Designing a minibinder against a 2Fe-2S ferredoxin

A phenylalanine set in a cysteine-rich loop is the landmark of this site on our target, a 2Fe-2S ferredoxin from Alphaproteobacteria. Beside the loop lies a helical stretch that mixes nonpolar and acidic side chains.

Target sequence: MVLVSYVADNGTVHEVAASVGISLMEAAAMNDVPGIEGDCGGFCACGTCHCYVDESDAAILPDMHELERATLDFAYDVTERSRLACQIPITEQMDGIRVRLPARQY

Starting binder, a helical design of 78 residues: NHLSRAERDFGILEKRGEYLLRISREAREEGADLKAEIELTKIQLTAAASMAIKAARREGRDVSPVIDRLDEVLEEVN

Structure prediction before any mutation:
């Protein structure tokens, strides 16, 4: 298991122990983390799992698929650090990763 | 200046449709081996349409554009 921190816009930190192989969105949903929604089945069918991952962690993330980029164009408050949590499977290298959440998903 | 849920979900549906149409043409015209990706994208297109319908109904919007777009894309790729 790896430790994932979901940092809400107001600064509240939700710390989760998550299994490797599930997505950042699935781990948040299983642990009732507020501020990240998602009806995503793993392929960007929704844009409600928007989060930010710091540049220092960018190298351990999977490449952004064309459809993830296209879906992000509709997300709230997109920046260069934006990803869809459903598109990031948790790996052992992510232990201690901080994932920041936008103020709202829409 | 912020999209409603219905506007977001419709936009996502549109992008999925555009992608599916493009990869279907590539498979047909260039012989690219995209069968698995096409089938997966069809599933995600249908899921995106379902989400867009729910959002439109919740906001009191006409669902016909969503249904028409889904049908239009699937007819073209099938």
């Amino acid at each position: 298991m790896v430790l994932v921190s979901y940092v809400a816009d107001n600064g509240t930190v939700h710390e989760v122990a998550a299994s490797v192989g599930i997505s950042l969105m699935e781990a948040a949903a299983m642990n009732d983390v507020p501020g990240i929604e998602g009806d995503c089945g793993g392929f960007c069918a929704c844009g409600t799992c928007h989060c930010y991952v710091d540049e220092s962690d960018a190298a351990i993330l999977p490449d952004m698929h064309e459809l993830e980029r296209a879906t992000l164009d509709f997300a709230y408050d997109v920046t260069e650090r934006s990803r869809l949590a459903c598109q990031i499977p948790i790996t052992e290298q992510m232990d201690g990763i901080r994932v920041r959440l936008p103020a709202r998903q829409y | 200046n912020h999209l409603s849920r219905a506007e977001r979900d419709f936009g996502i549906l549109e992008k999925r449709g555009e992608y599916l149409l493009r990869i279907s043409r590539e498979a047909r015209e260039e012989g690219a081996d995209l069968k698995a990706e096409i089938e997966l994208t069809k599933i995600q297109l249908t899921a995106a349409a379902s989400m867009a319908i729910k959002a439109a109904r919740r906001e009191g919007r006409d669902v016909s554009p969503v249904i028409d777009r889904l049908d239009e894309v699937l007819e073209e790729v099938n």

Every structure and outcome here is computed, by predicting the complex and judging its interface, and none is measured. Each mutant is built from the best design so far, the baseline, and compared with it. Changes are always made in the binder, and the contact partners named are the target's.

Mutant 1. Binder R5 rests against target Y106, and binder K15 against A70 and F74. What happens when R5D and K15E reverse both charges on helix 1? Result: The mutant ranks far lower, and the baseline stands. The binder cannot be placed with confidence, so no new contacts can be read. Repulsion from an acidic target is plausible, though neither change is tested alone.

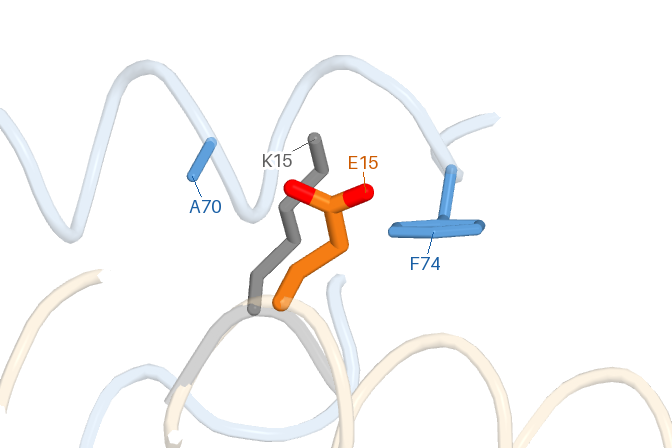
K15E, with the old side chain in gray, the new one in orange, and target A70 and F74 in blue. Only one of the repeated predictions is pictured each time, with dashes for its possible hydrogen bonds; the discussion ignores those that don't recur across predictions.

Mutant 2. On binder helix 2, Q44 leans on target F43 and M51 on D39. What do Q44E and M51I do? Result: The ranking holds about level, and neither change is kept. E44 still meets F43, while I51 shifts to C40. Elsewhere, binder R5 gains a salt bridge to D39, and binder D9 and Y19 gain hydrogen bonds to Y106 and H65, yet these bring no net benefit.

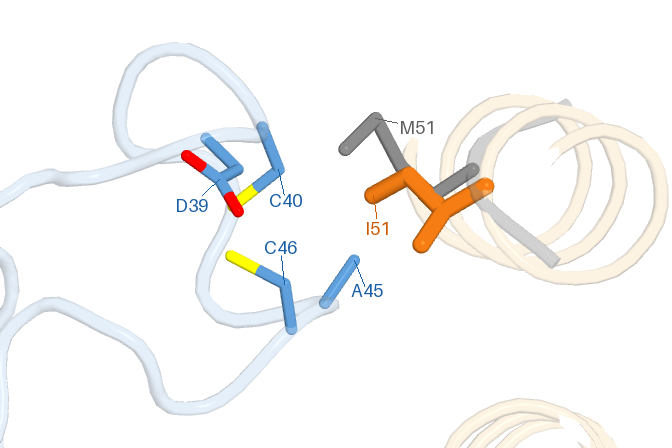
M51I beside target D39, C40, A45 and C46.

Mutant 3. Binder R16, on helix 1, hydrogen-bonds to the backbone of target C44 and touches L67. How does R16Y fare? Result: It ranks higher and becomes the baseline. Y16 keeps both interactions and adds packing against C44 and A45, while binder R5 gains a salt bridge to D39 and binder Y19 a hydrogen bond to H65. A flat ring probably fills the space between the target's loop and helix better than a flexible, charged chain.

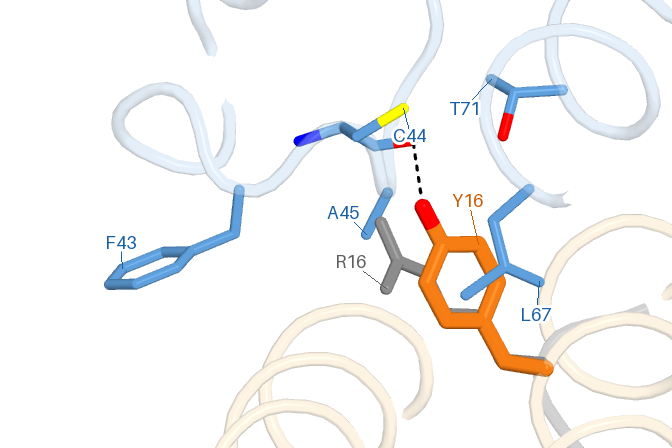
R16Y with target C44, A45 and L67.

Mutant 4. Further along helix 1, R22 forms a salt bridge with target E66. What follows from R22A? Result: This mutant ranks lower, so R22 stays. Alanine makes no lasting contact with the target, which suggests that the charge pair contributes to the modelled binding.

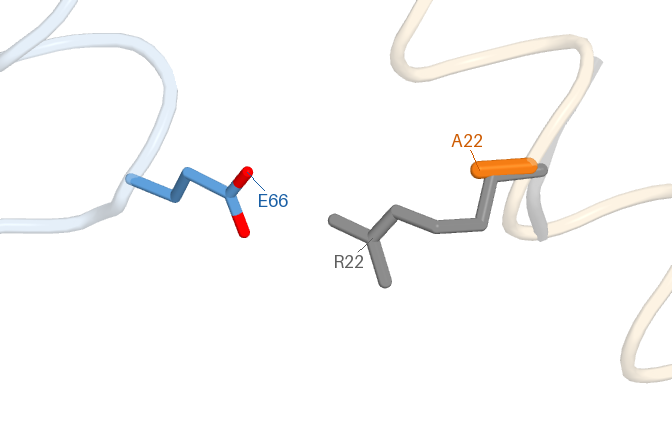
R22A opposite target E66.

Mutant 5. Binder Y16 hydrogen-bonds to the C44 backbone and lies against C44, A45 and L67, while binder L13 (helix 1) and D71 (helix 3) have no stable partner. What comes of L13F, Y16F and D71S together? Result: The combination ranks far higher, and all three changes enter the baseline. F16 keeps the packing without the hydrogen bond, F13 and S71 stay out of steady contact, and binder R8 picks up a hydrogen bond to the F74 backbone. The largely nonpolar patch may prefer a ring without a hydroxyl, but this mutant alone cannot assign credit.

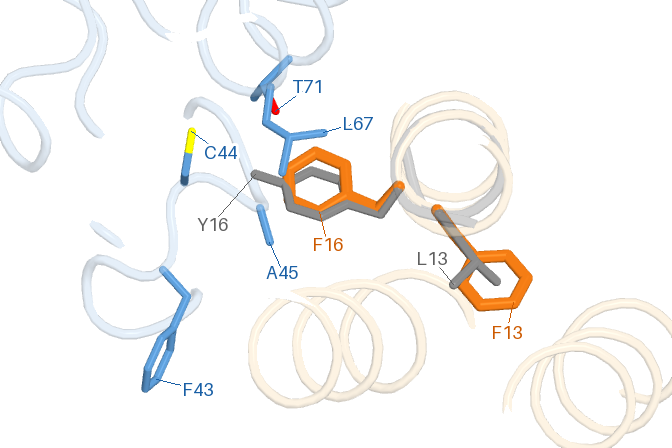
Y16F and L13F, shown with target C44, A45 and L67.

Mutant 6. Binder F16 now sits against C44, A45 and L67, and binder R22 still pairs with E66. Where do F16A and R22Y leave the design? Result: It ranks far lower, and both changes are dropped. A16 only grazes L67, and Y22 holds no contact. Binder Y19 loses its hydrogen bond to H65, although binder K15 gains contact with F74. The missing ring and the missing salt bridge probably both count.

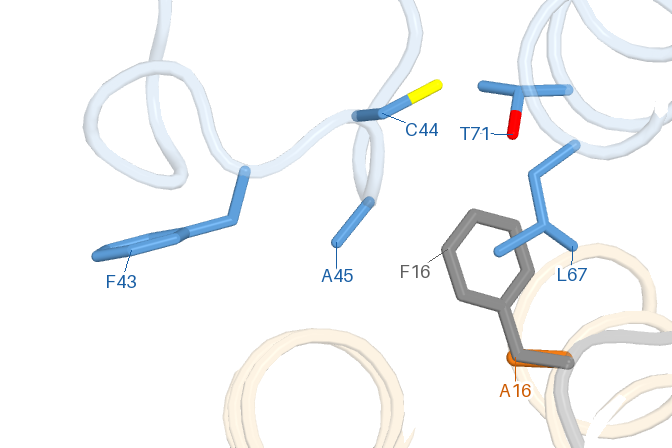
F16A facing target C44, A45 and L67.

Mutant 7. Take the same F16, against C44, A45 and L67. What if F16Y alone puts the hydroxyl back? Result: The mutant ranks far lower, so F16 remains. Y16 regains the hydrogen bond to the C44 backbone with the same packing partners, but on helix 2, binder A47 loses F43 and binder M51 loses C40. This isolates the preference for phenylalanine over tyrosine. Making room for the hydroxyl may nudge helix 2 off the target's loop, costing more than the bond returns.

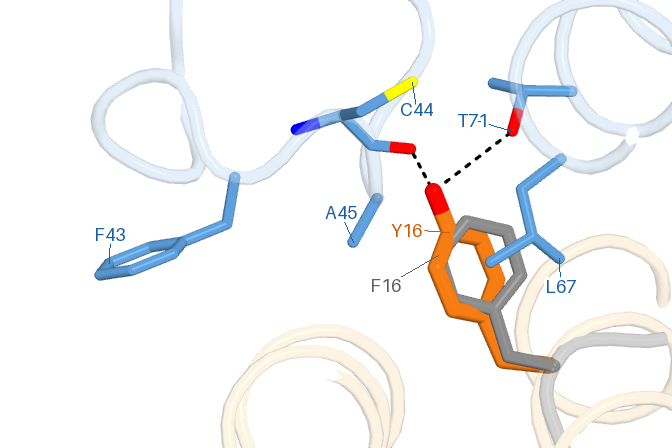
F16Y near target F43, C44, A45 and L67.

Mutant 8. On helix 1, G11 just brushes target F74; on helix 2, T41 just brushes L67, and binder I43 rests on target F43. What is the effect of G11D, T41I and I43L? Result: Together they rank far lower and are set aside. D11, I41 and L43 lie against F74, L67 and F43 respectively, but binder I12 loses C46 and binder E37 loses its hydrogen bond to H65. Added bulk or a charge beside F74 may shift the fit, though no single change can be blamed.

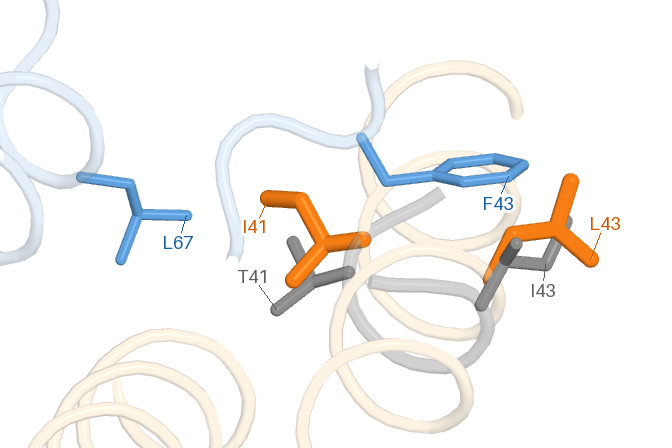
I43L and T41I with target F43 and L67.

Mutant 9. Binder F16 contacts C44, A45 and L67, whereas binder E26 (helix 1) and K35 (helix 2) have no regular partner. How do F16H, E26K and K35E compare? Result: The ranking is about unchanged, and the baseline stays. H16 hydrogen-bonds to the C44 backbone and packs only against L67. Perhaps a compact ring can make that bond without the crowding suspected for tyrosine, although the two charge swaps could mask a cost.

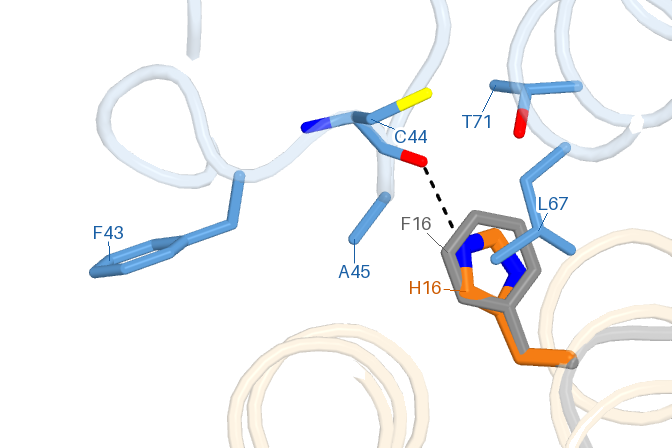
F16H alongside target C44, A45 and L67.

Mutant 10. Binder Y19, on helix 1, lies across target H65, E66 and L67 and hydrogen-bonds to H65. What does Y19N do? Result: This single change ranks far lower and is discarded. No reliable arrangement of the complex emerges. Asparagine can form hydrogen bonds too, but it probably lacks the reach and broad surface of the ring.

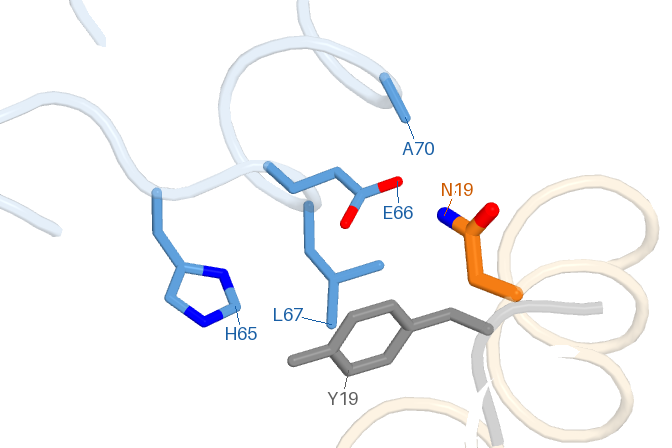
Y19N with target H65, E66, L67 and A70.

Mutant 11. Binder R5 pairs with D39, binder R8 lies on F74 and hydrogen-bonds to its backbone, and both arginines touch Y106. On helix 2, E37 hydrogen-bonds to H65. What about R5I, R8K and E37D? Result: The mutant roughly ties with the baseline and is not adopted. I5 touches Y106, K8 touches F74, and D37 has no steady partner. The lost polar links seem to matter little here, unless the changes offset one another.

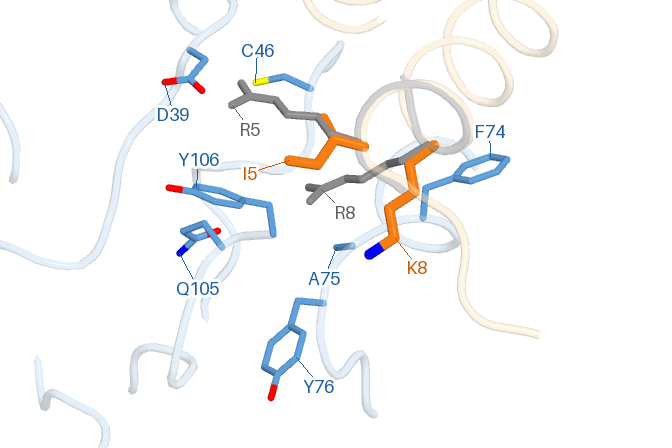
R8K and R5I near target D39, F74 and Y106.

Mutant 12. Binder F16 covers C44, A45 and L67, binder Y19 covers H65, E66 and L67, and A48 on helix 2 skims target A45. How does the design respond to F16L, Y19R and A48P? Result: It ranks far lower, leaving the baseline in place. The predicted placement is too uncertain to show contacts. Two interface rings go at once and proline tends to disrupt a helix, so any of the changes could be responsible.

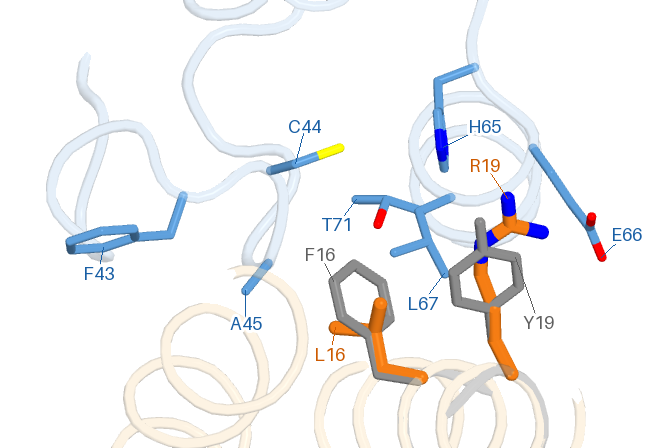
Y19R and F16L, laid onto the earlier design's pose, with target C44, A45, H65, E66 and L67.

Mutant 13. Again binder F16 meets C44, A45 and L67, binder E37 hydrogen-bonds to H65, and binder A48 lightly touches A45. What do F16A, E37Y and A48L produce? Result: The mutant ranks far lower and is not kept. The prediction settles on no dependable binding mode. Larger side chains on helix 2 apparently do not replace the ring at position 16, and they may add crowding of their own.

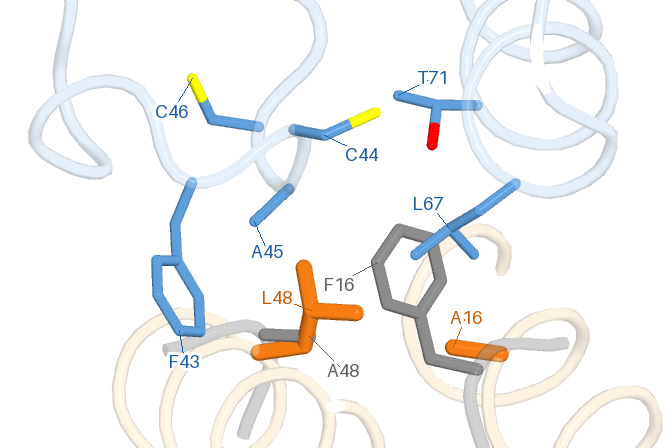
F16A and A48L beside target C44, A45, C46 and L67.

Mutant 14. Binder R8 contacts F74 and Y106 and hydrogen-bonds to the F74 backbone, while S50 on helix 2 has no consistent target contact. What happens with R8K and S50L? Result: The pair ranks higher and joins the baseline. K8 retains only the packing against F74, and L50 finds no steady partner, so the contacts do not explain the gain. Leucine may favor the helix more than serine does, but neither change is isolated.

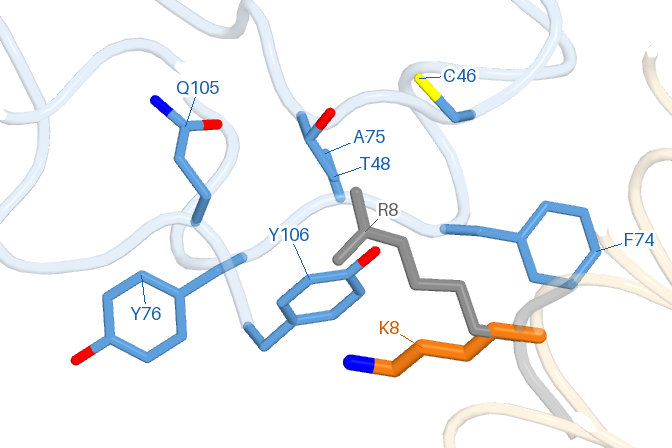
R8K with target F74, Q105 and Y106.

Mutant 15. In this baseline, binder R5 forms a salt bridge with D39, and binder E37 only grazes H65. Where do R5Y and E37T land? Result: They rank far lower, and neither is carried forward. Y5 lies against Y106, and T37 makes no lasting contact. The lost salt bridge is an incomplete explanation, since mutant 11 gives it up with little effect; the bulky ring, the threonine or the altered baseline may matter.

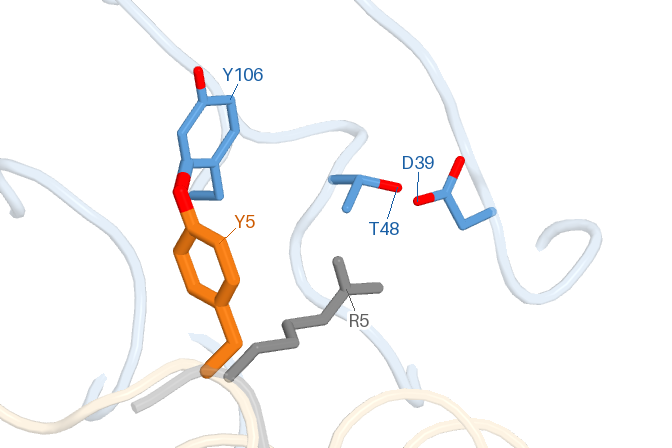
R5Y among target D39, T48 and Y106.

Mutant 16. Binder L3, in the loop before helix 1, and binder K8 both rest on target F74. What do L3E and K8V bring? Result: The mutant ranks lower, and the baseline holds. V8 still lies against F74, but E3 hardly reaches it. A carboxylate is probably a poorer neighbor for that ring than leucine, and valine may also suit the helix less well.

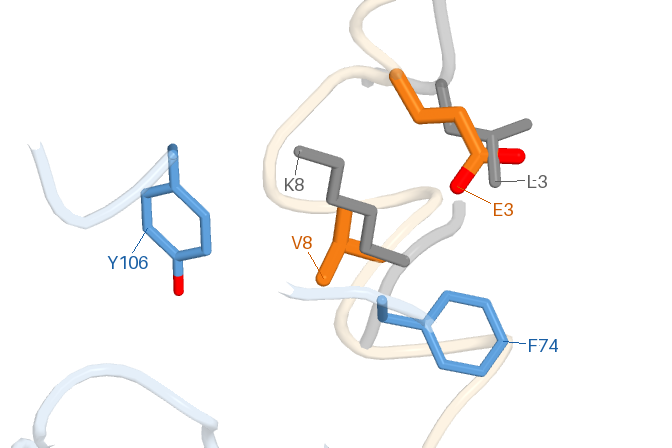
K8V and L3E with target F74 and Y106.

Mutant 17. Binder F16 presses on C44, A45 and L67, and binder R22 pairs with E66. How do F16I and R22M turn out? Result: The design ranks far lower, and both changes are dropped. I16 keeps A45 and L67 but misses C44, M22 scarcely meets E66, and binder M51 loses C46. A branched chain probably fits less well than a flat ring, and methionine cannot form a salt bridge, though the two effects cannot be separated.

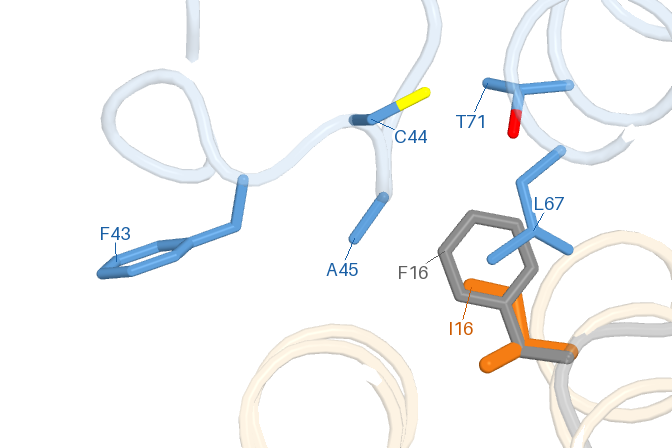
F16I next to target C44, A45 and L67.

The best design overall is mutant 14, which carries R8K, L13F, R16F, S50L and D71S relative to the start. It ranks far higher than the starting binder, and its interface is predicted with confidence.

Final sequence: NHLSRAEKDFGIFEKFGEYLLRISREAREEGADLKAEIELTKIQLTAAALMAIKAARREGRDVSPVIDRLSEVLEEVN

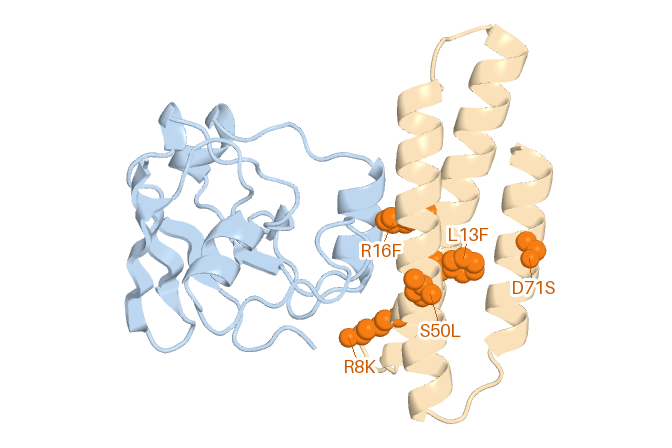
The final complex, with the target in pale blue, the binder in pale orange, and side chains that differ from the start as orange spheres.

So what does this target want from a binder? The predictions favor two aromatic rings on helix 1. At binder position 16 they favor phenylalanine, against target C44, A45 and L67, with histidine a possible alternative. At position 19 they favor tyrosine, spanning target H65, E66 and L67. Next to these, arginine at position 22 supplies a useful partner for target E66.

Packing completes the modelled interface. Binder L3, K8 and I12 gather around target F74, and binder K15 meets A70. From helix 2, binder I43, Q44 and A47 cover target F43, while binder M51 lies on D39, C40 and C46. Binder R5 pairs with target D39, though the evidence that this bridge is needed is mixed.

The predictions disfavor tyrosine in place of binder F16, asparagine at 19 and alanine at 22. Combined changes also argue, less directly, against small or aliphatic residues at 16 and acidic residues near target F74. Above all, they favor a close overall fit, which an extra hydrogen bond does not guarantee.